Stepwise mutation of a nanobody against UPF0342 protein H9861_02490

The starting design is a nanobody (VHH) modelled against a helical surface of its target, the UPF0342 protein H9861_02490 from Lactobacillaceae. All structures here are predicted, and every binding outcome is computed from them rather than measured.

Target sequence: MTVNIYDSVNQVASDLPKTQEFMGVQNAFAALKNDAVAFDLYEQFTGLQSKLQNAQAAGQQPAEEDMKQLQELAQKMGNMEAITNLMQAEQSLNQLLNDINSIILKPINDIYEK

Starting design: DVQLVESGGGLVQAGGSLRLSCAASGFPLMIYNMYWGRQAPGKGREWVSGYSPFGYNVAYAKSVKGRFTISRDNAKNTLYLQMNNLKPEDTALYYCARPSGLHRFQLYWGQGTQVTVSS

Predicted structure:
């Protein structure tokens, strides 16, 4: 009888929201939303970021003015605690996801090792 | 075309230093979270460090904290990893990466640059 791997995958998905890394992002984002100045800048930055990513996807070069504005927003935001806390929390969650992927792939890599 | 080209690897004795570069083309680096990862022989790919669009590092792996420094030069569209006090266990193929899109966890990886630390 073979293992149903999707039971294990679903368990991971059920557990992920219970991790410190996931809850860290939830808490940091809630704190950001409660900081009106920081949240307004965050929305401006992510909106401009999306505009530039869409332009890249369409084969267009980013406008110099848009790149300058993005840099100015980043400088303002980089000193704000709510922003830096969110970015650190997101990086921790991303690290967790990369670690999970590495664990999953190791048995495959081991097939080809002696 | 999106390209990430790592360079600066080589053979170095333990205790030495190397500075890795990741030259990006086809997109401005500052739009994305950027990452360094590495893969040692017989192991999976390990995350090393991340750099935010906001111009600062966000974290380092425990094994490299205090020894490695990530940085970015927007004018050259290049990401750097300064590696000091290198140890034999740092021997690996080092890659830089960016997300495939704004809300995506899939990464585009470069071809890698080999770092070999002799004891």
């Amino acid at each position: 009888m073979t293992v149903n791997i999707y039971d294990s995958v679903n368990q991971v998905a059920s557990d992920l929201p219970k991790t410190q890394e996931f809850m860290g992002v939830q808490n940091a984002f809630a704190a950001l939303k409660n900081d009106a100045v920081a949240f307004d800048l965050y929305e401006q930055f992510t909106g401009l970021q999306s505009k530039l990513q869409n332009a890249q996807a369409a084969g267009q070069q980013p406008a110099e003015e848009d790149m300058k504005q993005l840099q100015e927003l980043a400088q303002k935001m980089g000193n704000m605690e709510a922003i830096t806390n969110l970015m650190q929390a997101e990086q921790s969650l991303n690290q967790l996801l990369n670690d999970i992927n590495s664990i999953i792939l190791k048995p495959i890599n081991d097939i080809y090792e002696k | 075309d999106v390209q990430l080209v790592e360079s600066g690897g080589g053979l170095v004795q333990a205790g030495g230093s190397l500075r890795l570069s990741c030259a990006a083309s086809g997109f401005p680096l500052m739009i994305y979270n950027m990452y360094w990862g590495r893969q040692a022989p017989g192991k999976g790919r390990e995350w090393v460090s991340g750099y935010s669009p906001f111009g600062y590092n966000v974290a380092y792996a425990k094994s490299v904290k205090g020894r490695f420094t990530i940085s970015r030069d927007n004018a050259k569209n290049t990401l750097y990893l300064q590696m000091n006090n290198l140890k034999p266990e740092d021997t690996a193929l080092y890659y830089c990466a960016r997300p495939s899109g704004l809300h995506r966890f899939q990464l585009y990886w470069g071809q890698g640059t080999q770092v070999t630390v002799s004891s």

Residues are numbered sequentially along each chain, not by an antibody scheme. In the binder's CDR1, Phe27, Pro28, Met30, Ile31 and Tyr32 cover target residues between Gln49 and Gln71. In CDR2, Phe54 rests in a hydrophobic patch formed by target Phe45, Ala74, Met77, Ile83 and Met87. CDR3 sets Leu102 against target Gln49 and Gln53, and Phe105 against target Leu97. Framework residues Arg45 and Trp47 extend the interface to target Gln91, Gln95 and Ser102. Each step mutates the template, meaning the best design so far, and is compared with it.

Step 1. Mutating Tyr32 to Asn in CDR1 is predicted to make the nanobody bind the target less well. The tyrosine lies against target Gln53 and hydrogen bonds to Gln56, whereas the variant cannot be placed on the target with confidence. Asparagine may be too short to maintain a link to Gln56 on which this template relies. The starting design remains the template.

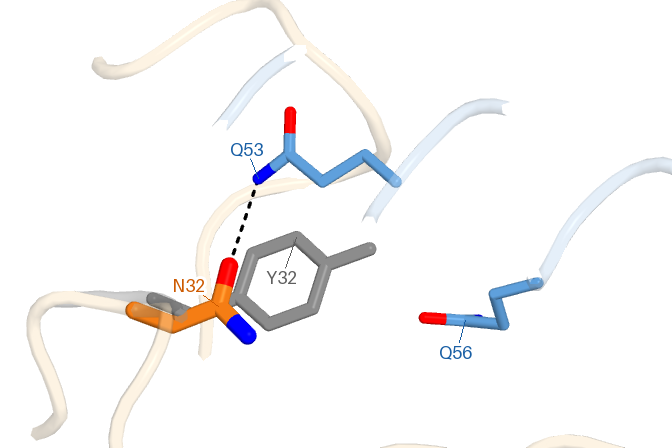
Tyr32 to Asn beside target Gln53 and Gln56, with the old side chain in gray, the new one in orange and target residues in blue. These views use one predicted model apiece and draw its polar contacts as dashes; the description keeps to bonds found in a majority of the models.

Step 2. The binder bearing Tyr32 to Arg falls far below the template in predicted binding. No reliable pose emerges, so the new contacts are unknown. Arginine has reach and can donate hydrogen bonds, but a flexible, charged chain is perhaps a poor substitute for the ring beside target Gln53 and Gln56. Tyr32 is retained.

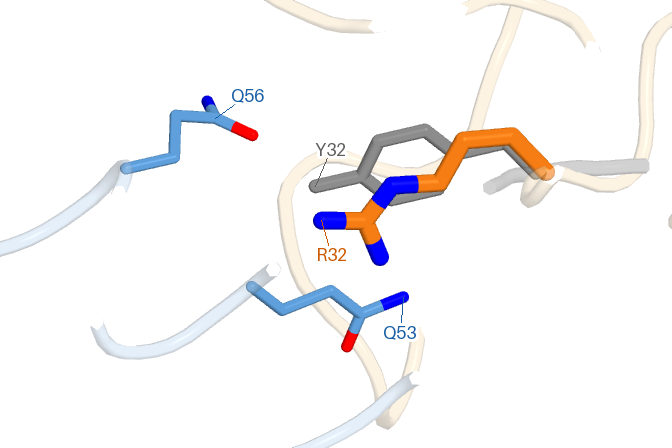
Tyr32 to Arg near target Gln53 and Gln56, with the variant laid onto the earlier design's pose.

Step 3. In comparison to the template, the binder carrying Arg98 to Gln in CDR3 shows a loss of computed affinity. Arg98 only grazes target Gln56, yet without it the binding pose becomes uncertain. So marginal a contact does not explain the result, although an arginine at the base of CDR3 might help to shape the loop. The mutation is dropped.

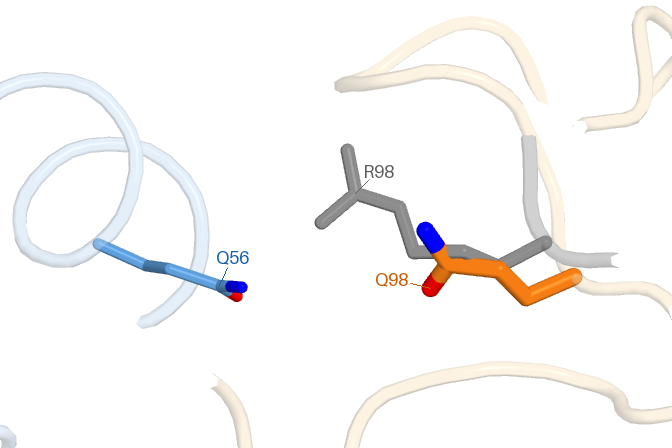
Arg98 to Gln, shown with target Gln56.

Step 4. The CDR1 variant Pro28 to Asp gives a predicted affinity gain. Proline rests against target Pro62 and Met67, while aspartate instead makes a backbone hydrogen bond to target Gln56. Replacing proline frees a backbone amide and relaxes the loop, which may allow this arrangement. Binder Phe54 gains packing with target Leu70 and Gln71, and binder Arg45 a backbone hydrogen bond to target Gln95, while binder Phe27 and Tyr32 give up their packing and hydrogen bond, respectively, with Gln56. Asp28 enters the template.

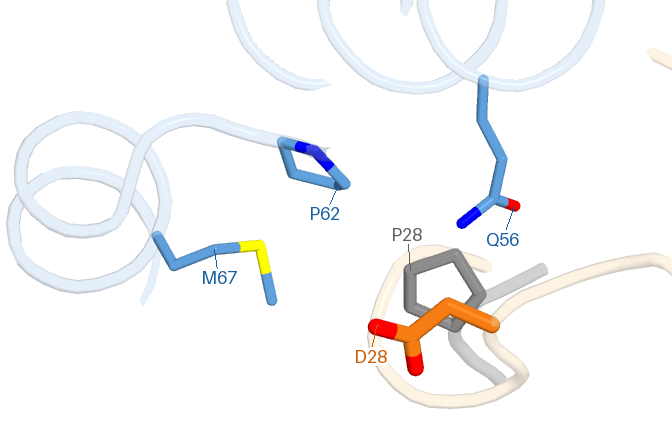
Pro28 to Asp among target Gln56, Pro62 and Met67.

Step 5. Asp28 to Ala, applied to this template, yields a binder predicted to be looser. Alanine keeps the backbone hydrogen bond to target Gln56, so that bond alone seems not to account for the value of aspartate. A salt bridge between binder Arg104 and target Glu90 disappears, suggesting that the side chain at position 28 indirectly affects how the nanobody sits. Asp28 stays.

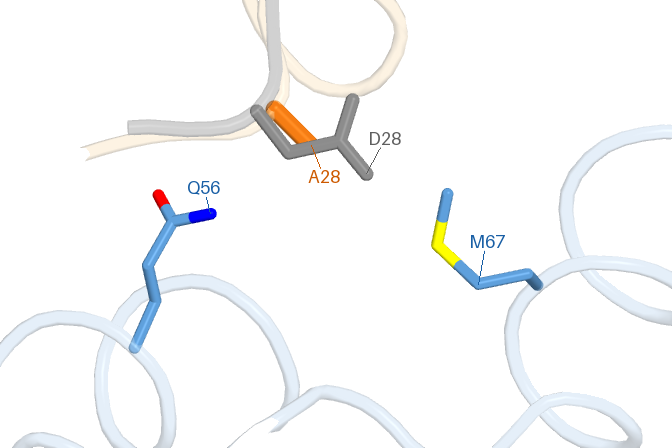
Asp28 to Ala, shown with target Gln56 and Met67.

Step 6. Mutating Leu102 to Ile in CDR3 makes essentially no difference to predicted binding. In the current template the leucine lies against target Ser50, and isoleucine reaches Thr46 and Gln49 as well. Hydrogen bonds appear from binder Asp28 to target Gln56 and from binder His103 to target Tyr42, but the Arg104 salt bridge is lost. These changes may offset one another, and the template keeps Leu102.

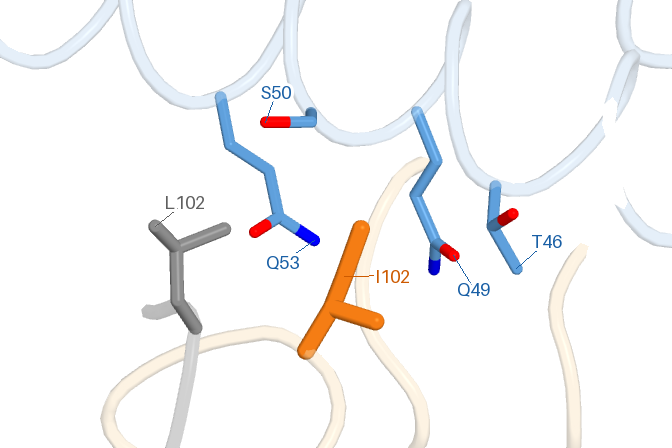
Leu102 to Ile beside target Thr46, Gln49, Ser50 and Gln53.

Step 7. The binder bearing Tyr32 to Ser performs much like the template in the prediction. Serine only brushes target Gln49 and Gln53, where the ring lay against Gln53, and binder Ile31 loses its backbone hydrogen bond to that residue. The contrast with steps 1 and 2 may reflect the changed template: with Asp28 present, Tyr32 no longer hydrogen bonds to target Gln56 and may matter less. Serine is not carried forward.

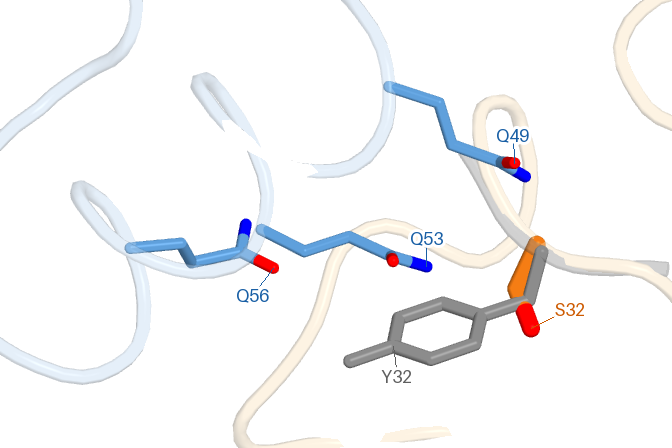
Tyr32 to Ser near target Gln49, Gln53 and Gln56.

Step 8. Relative to the template, the binder carrying Phe105 to Val in CDR3 shows a large loss of predicted affinity. The phenyl ring spans target Glu90, Leu93, Asn94 and Leu97 along one helical face, and the valine variant has no dependable placement. A short, branched side chain probably cannot cover these successive turns, even though it is hydrophobic. Phe105 is kept.

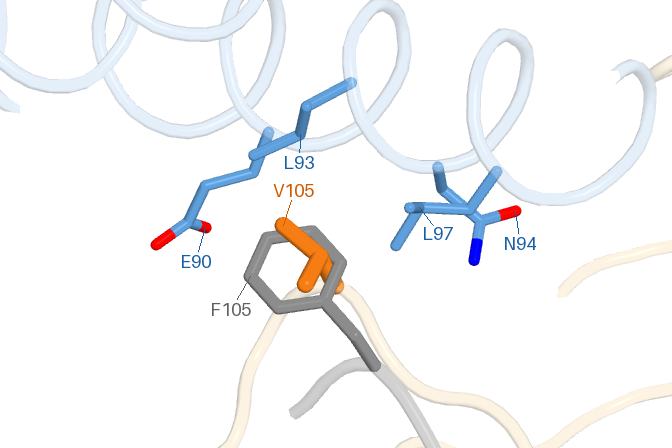
Phe105 to Val, shown with target Glu90, Leu93, Asn94 and Leu97.

Step 9. The CDR2 variant Pro53 to Ala registers a gain in computed affinity. Both residues contact target Phe45, so the differences lie with their neighbours. Binder Ser52 now meets target Met87, and binder Phe54 leaves target Ala74 while gaining Phe45 and Met67, although CDR1 loses some packing. Removing the proline constraint plausibly lets CDR2 settle more comfortably on this nonpolar surface. Ala53 joins Asp28 in the template.

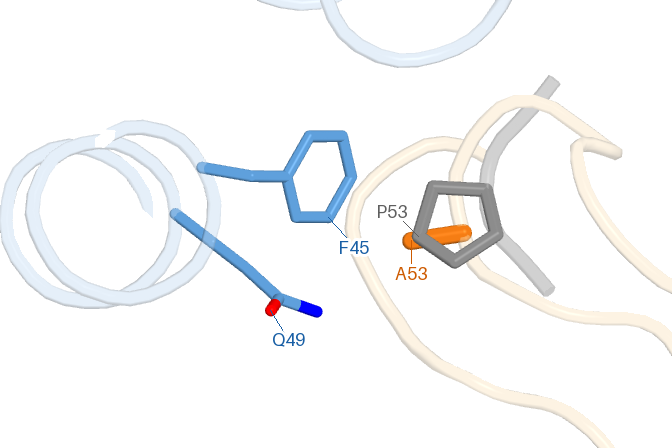
Pro53 to Ala beside target Phe45 and Gln49.

Step 10. Tyr56 to Asn, introduced into CDR2, produces a binder expected to hold the target more weakly. By this stage Tyr56 occupies the patch of target Phe45, Ala74, Met77, Ile83 and Met87 that binder Phe54 held at the start. Asparagine merely skims target Ala74 and Gln75, and Phe54 also loses packing. A small polar amide probably leaves the patch poorly covered. The template is unchanged.

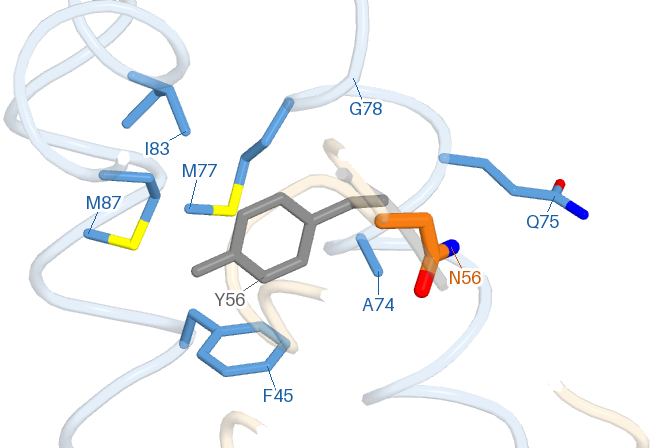
Tyr56 to Asn amid target residues including Phe45, Ala74, Gln75, Met77, Ile83 and Met87.

Step 11. Mutating Tyr56 to Asp together with Asn57 to Ala is predicted to weaken binding. Aspartate makes only glancing contact with target Ala74 and Gln75, and position 57 keeps target Met87 but loses Thr84. The pose shifts, and binder Ala53 and Phe54 shed packing contacts. A charge in place of the ring is a likely cause, in line with step 10, but this pair does not separate the two effects. Neither mutation is taken from this step.

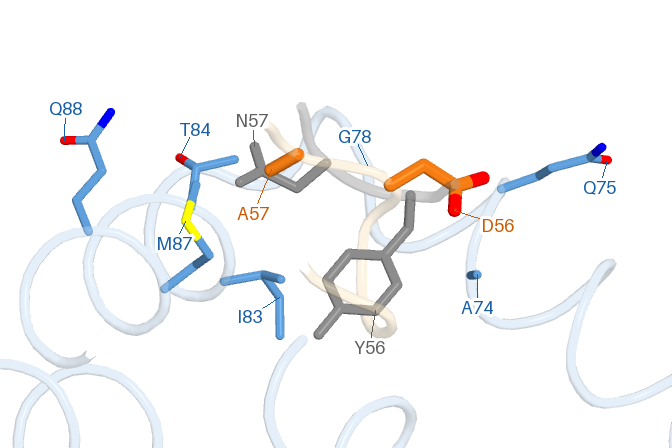
Tyr56 to Asp and Asn57 to Ala near target residues including Ala74, Gln75, Thr84 and Met87.

Step 12. The binder bearing both Ala53 to Arg and Phe105 to Trp underperforms the template by a wide margin in predicted binding. Ala53 contacts target Phe45 and Phe105 lies along the helix carrying target Leu93 and Leu97, but the variant's pose is too uncertain to assign new contacts. Arginine brings bulk and charge to a nonpolar site, and tryptophan may be too large for the helical site. Either or both could be responsible, and both are discarded.

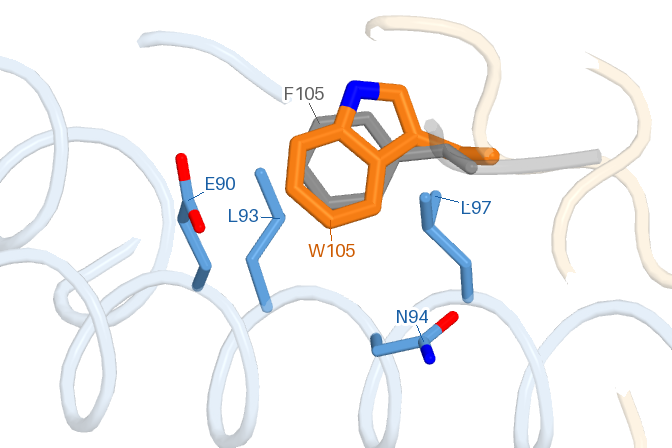
Phe105 to Trp, one mutation of the pair, with target Glu90, Leu93, Asn94 and Leu97.

Step 13. Compared with the template, the binder carrying Phe54 to Val in CDR2 shows lower modelled affinity. Phenylalanine bridges target Phe45, Met67, Leu70 and Gln71, whereas valine contacts Phe45 and Met77 in a shifted pose. Backbone hydrogen bonds from binder Asp28, Ile31 and Trp47 to the target are also lost. The ring's reach may therefore help to hold the whole nanobody in register. Phe54 remains.

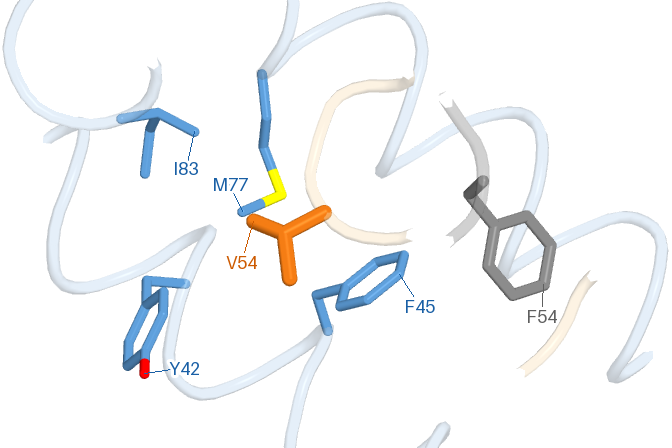
Phe54 to Val near target Tyr42, Phe45, Met77 and Ile83, with the old binder laid onto the new pose.

Step 14. The variant combining Asn57 to Ala in CDR2 with Gly101 to Leu in CDR3 gives a predicted affinity gain. Ala57 preserves the contacts with target Thr84 and Met87, and Leu101 lies against target Gln53, which glycine scarcely reached. Target Gln91 also gains packing from binder Tyr35 and a hydrogen bond from binder Trp47. Leucine may cover the aliphatic part of Gln53, and alanine may suit the methionine, but neither can be credited alone. Both enter the template.

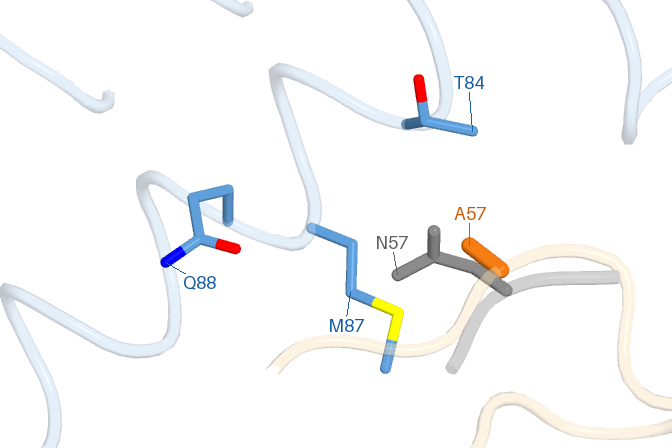
Asn57 to Ala, one mutation of the pair, beside target Thr84, Met87 and Gln88.

Step 15. Leu101 to Phe, applied to the new template, yields a looser binder in the prediction. The ring keeps the contact with target Gln53 and adds one with target Ala57, so the contacts do not explain the decline. A rigid aromatic group may fit this helical surface less easily than leucine does. Leu101 is retained.

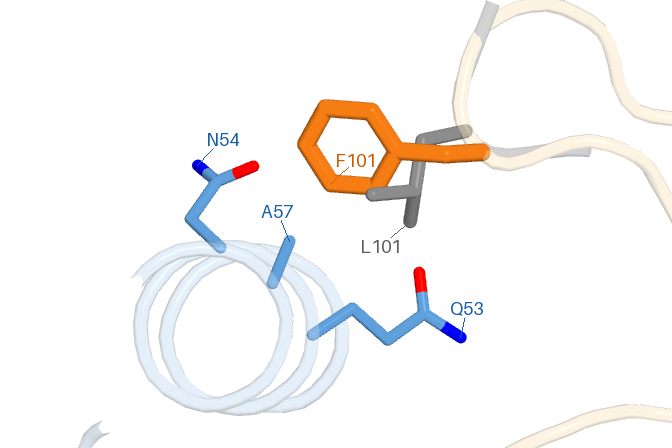
Leu101 to Phe beside target Gln53, Asn54 and Ala57.

Step 16. Mutating Tyr32 to Phe leaves predicted binding about where it was. Either ring rests against target Gln53, and no other contact changes. The hydroxyl thus appears dispensable in this template, consistent with the tolerance of serine in step 7. The template keeps Tyr32.

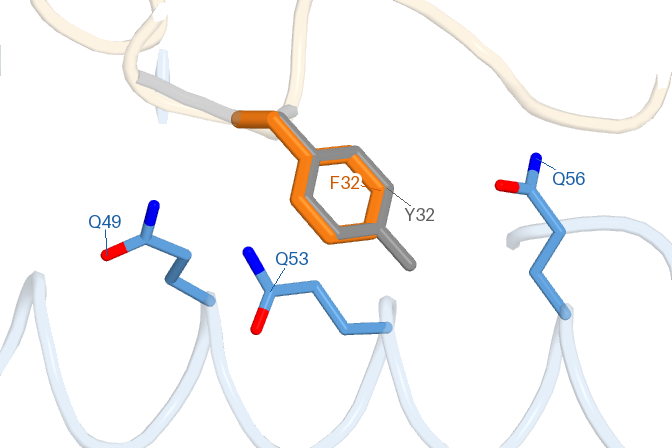
Tyr32 to Phe near target Gln49, Gln53 and Gln56.

Step 17. The binder bearing Ala53 to Ile and Leu101 to Gln is predicted to underperform the template. Isoleucine contacts target Gln49 as well as Phe45, and glutamine keeps target Gln53 while adding a hydrogen bond to Asn54. However, binder Arg45 and Trp47 lose their backbone hydrogen bonds to target Gln95, and binder Ser52 parts from target Met87. The local gains may come at the expense of the wider fit, though the share of each mutation is unknown. Neither is kept.

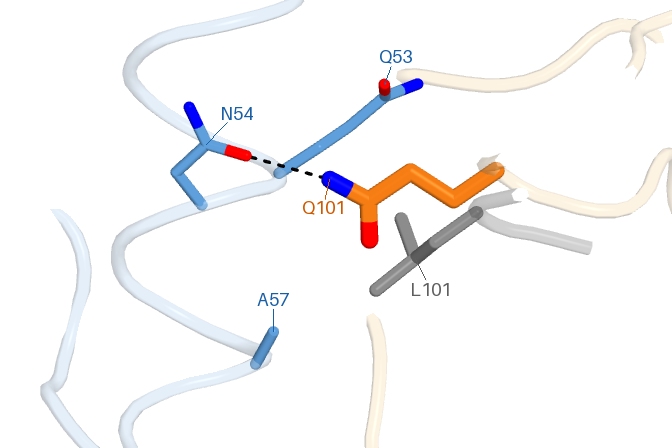
Leu101 to Gln, one mutation of the pair, with target Gln53, Asn54 and Ala57.

The best design overall is that of step 14, which carries Pro28 to Asp, Pro53 to Ala, Asn57 to Ala and Gly101 to Leu. Its predicted binding is far better than that of the starting design, and its interface is modelled with confidence.

Final design: DVQLVESGGGLVQAGGSLRLSCAASGFDLMIYNMYWGRQAPGKGREWVSGYSAFGYAVAYAKSVKGRFTISRDNAKNTLYLQMNNLKPEDTALYYCARPSLLHRFQLYWGQGTQVTVSS

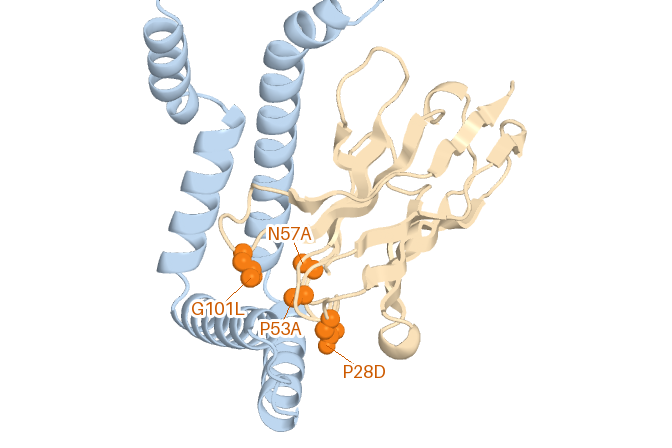
The whole final complex, with the target in pale blue, the binder in pale orange and the side chains that differ from the start as orange spheres.

Against this target, the predictions favor a binder built around three aromatic side chains. Phe54 spans target Phe45, Met67, Leu70 and Gln71; Tyr56 covers target Phe45, Ala74, Met77 and Ile83; and Phe105 lies along the helix from target Glu90 to Leu97. Polar contacts surround this core. Binder Asp28 and Ile31 make backbone hydrogen bonds to the row of target Gln49, Gln53 and Gln56, and framework Arg45 and Trp47 do the same with target Gln95. Binder Arg104 pairs with target Glu90 and hydrogen bonds to Tyr42.

At the binder's supporting positions, the predictions favor aspartate over proline or alanine at 28, a small residue such as alanine at 53, and Ala57 together with Leu101. Position 102 accepts leucine or isoleucine, and with Asp28 present, position 32 accepts tyrosine, phenylalanine or serine. They disfavor valine in place of Phe54 or Phe105, small polar residues at 56 and phenylalanine at 101, as well as asparagine or arginine at 32 and glutamine at 98 on the starting design. Bulky residues at 53 also look unfavorable, although they appear only alongside other mutations. In general, keeping the aromatic core and its surrounding hydrogen bonds seated appears to serve predicted affinity better than adding local contacts.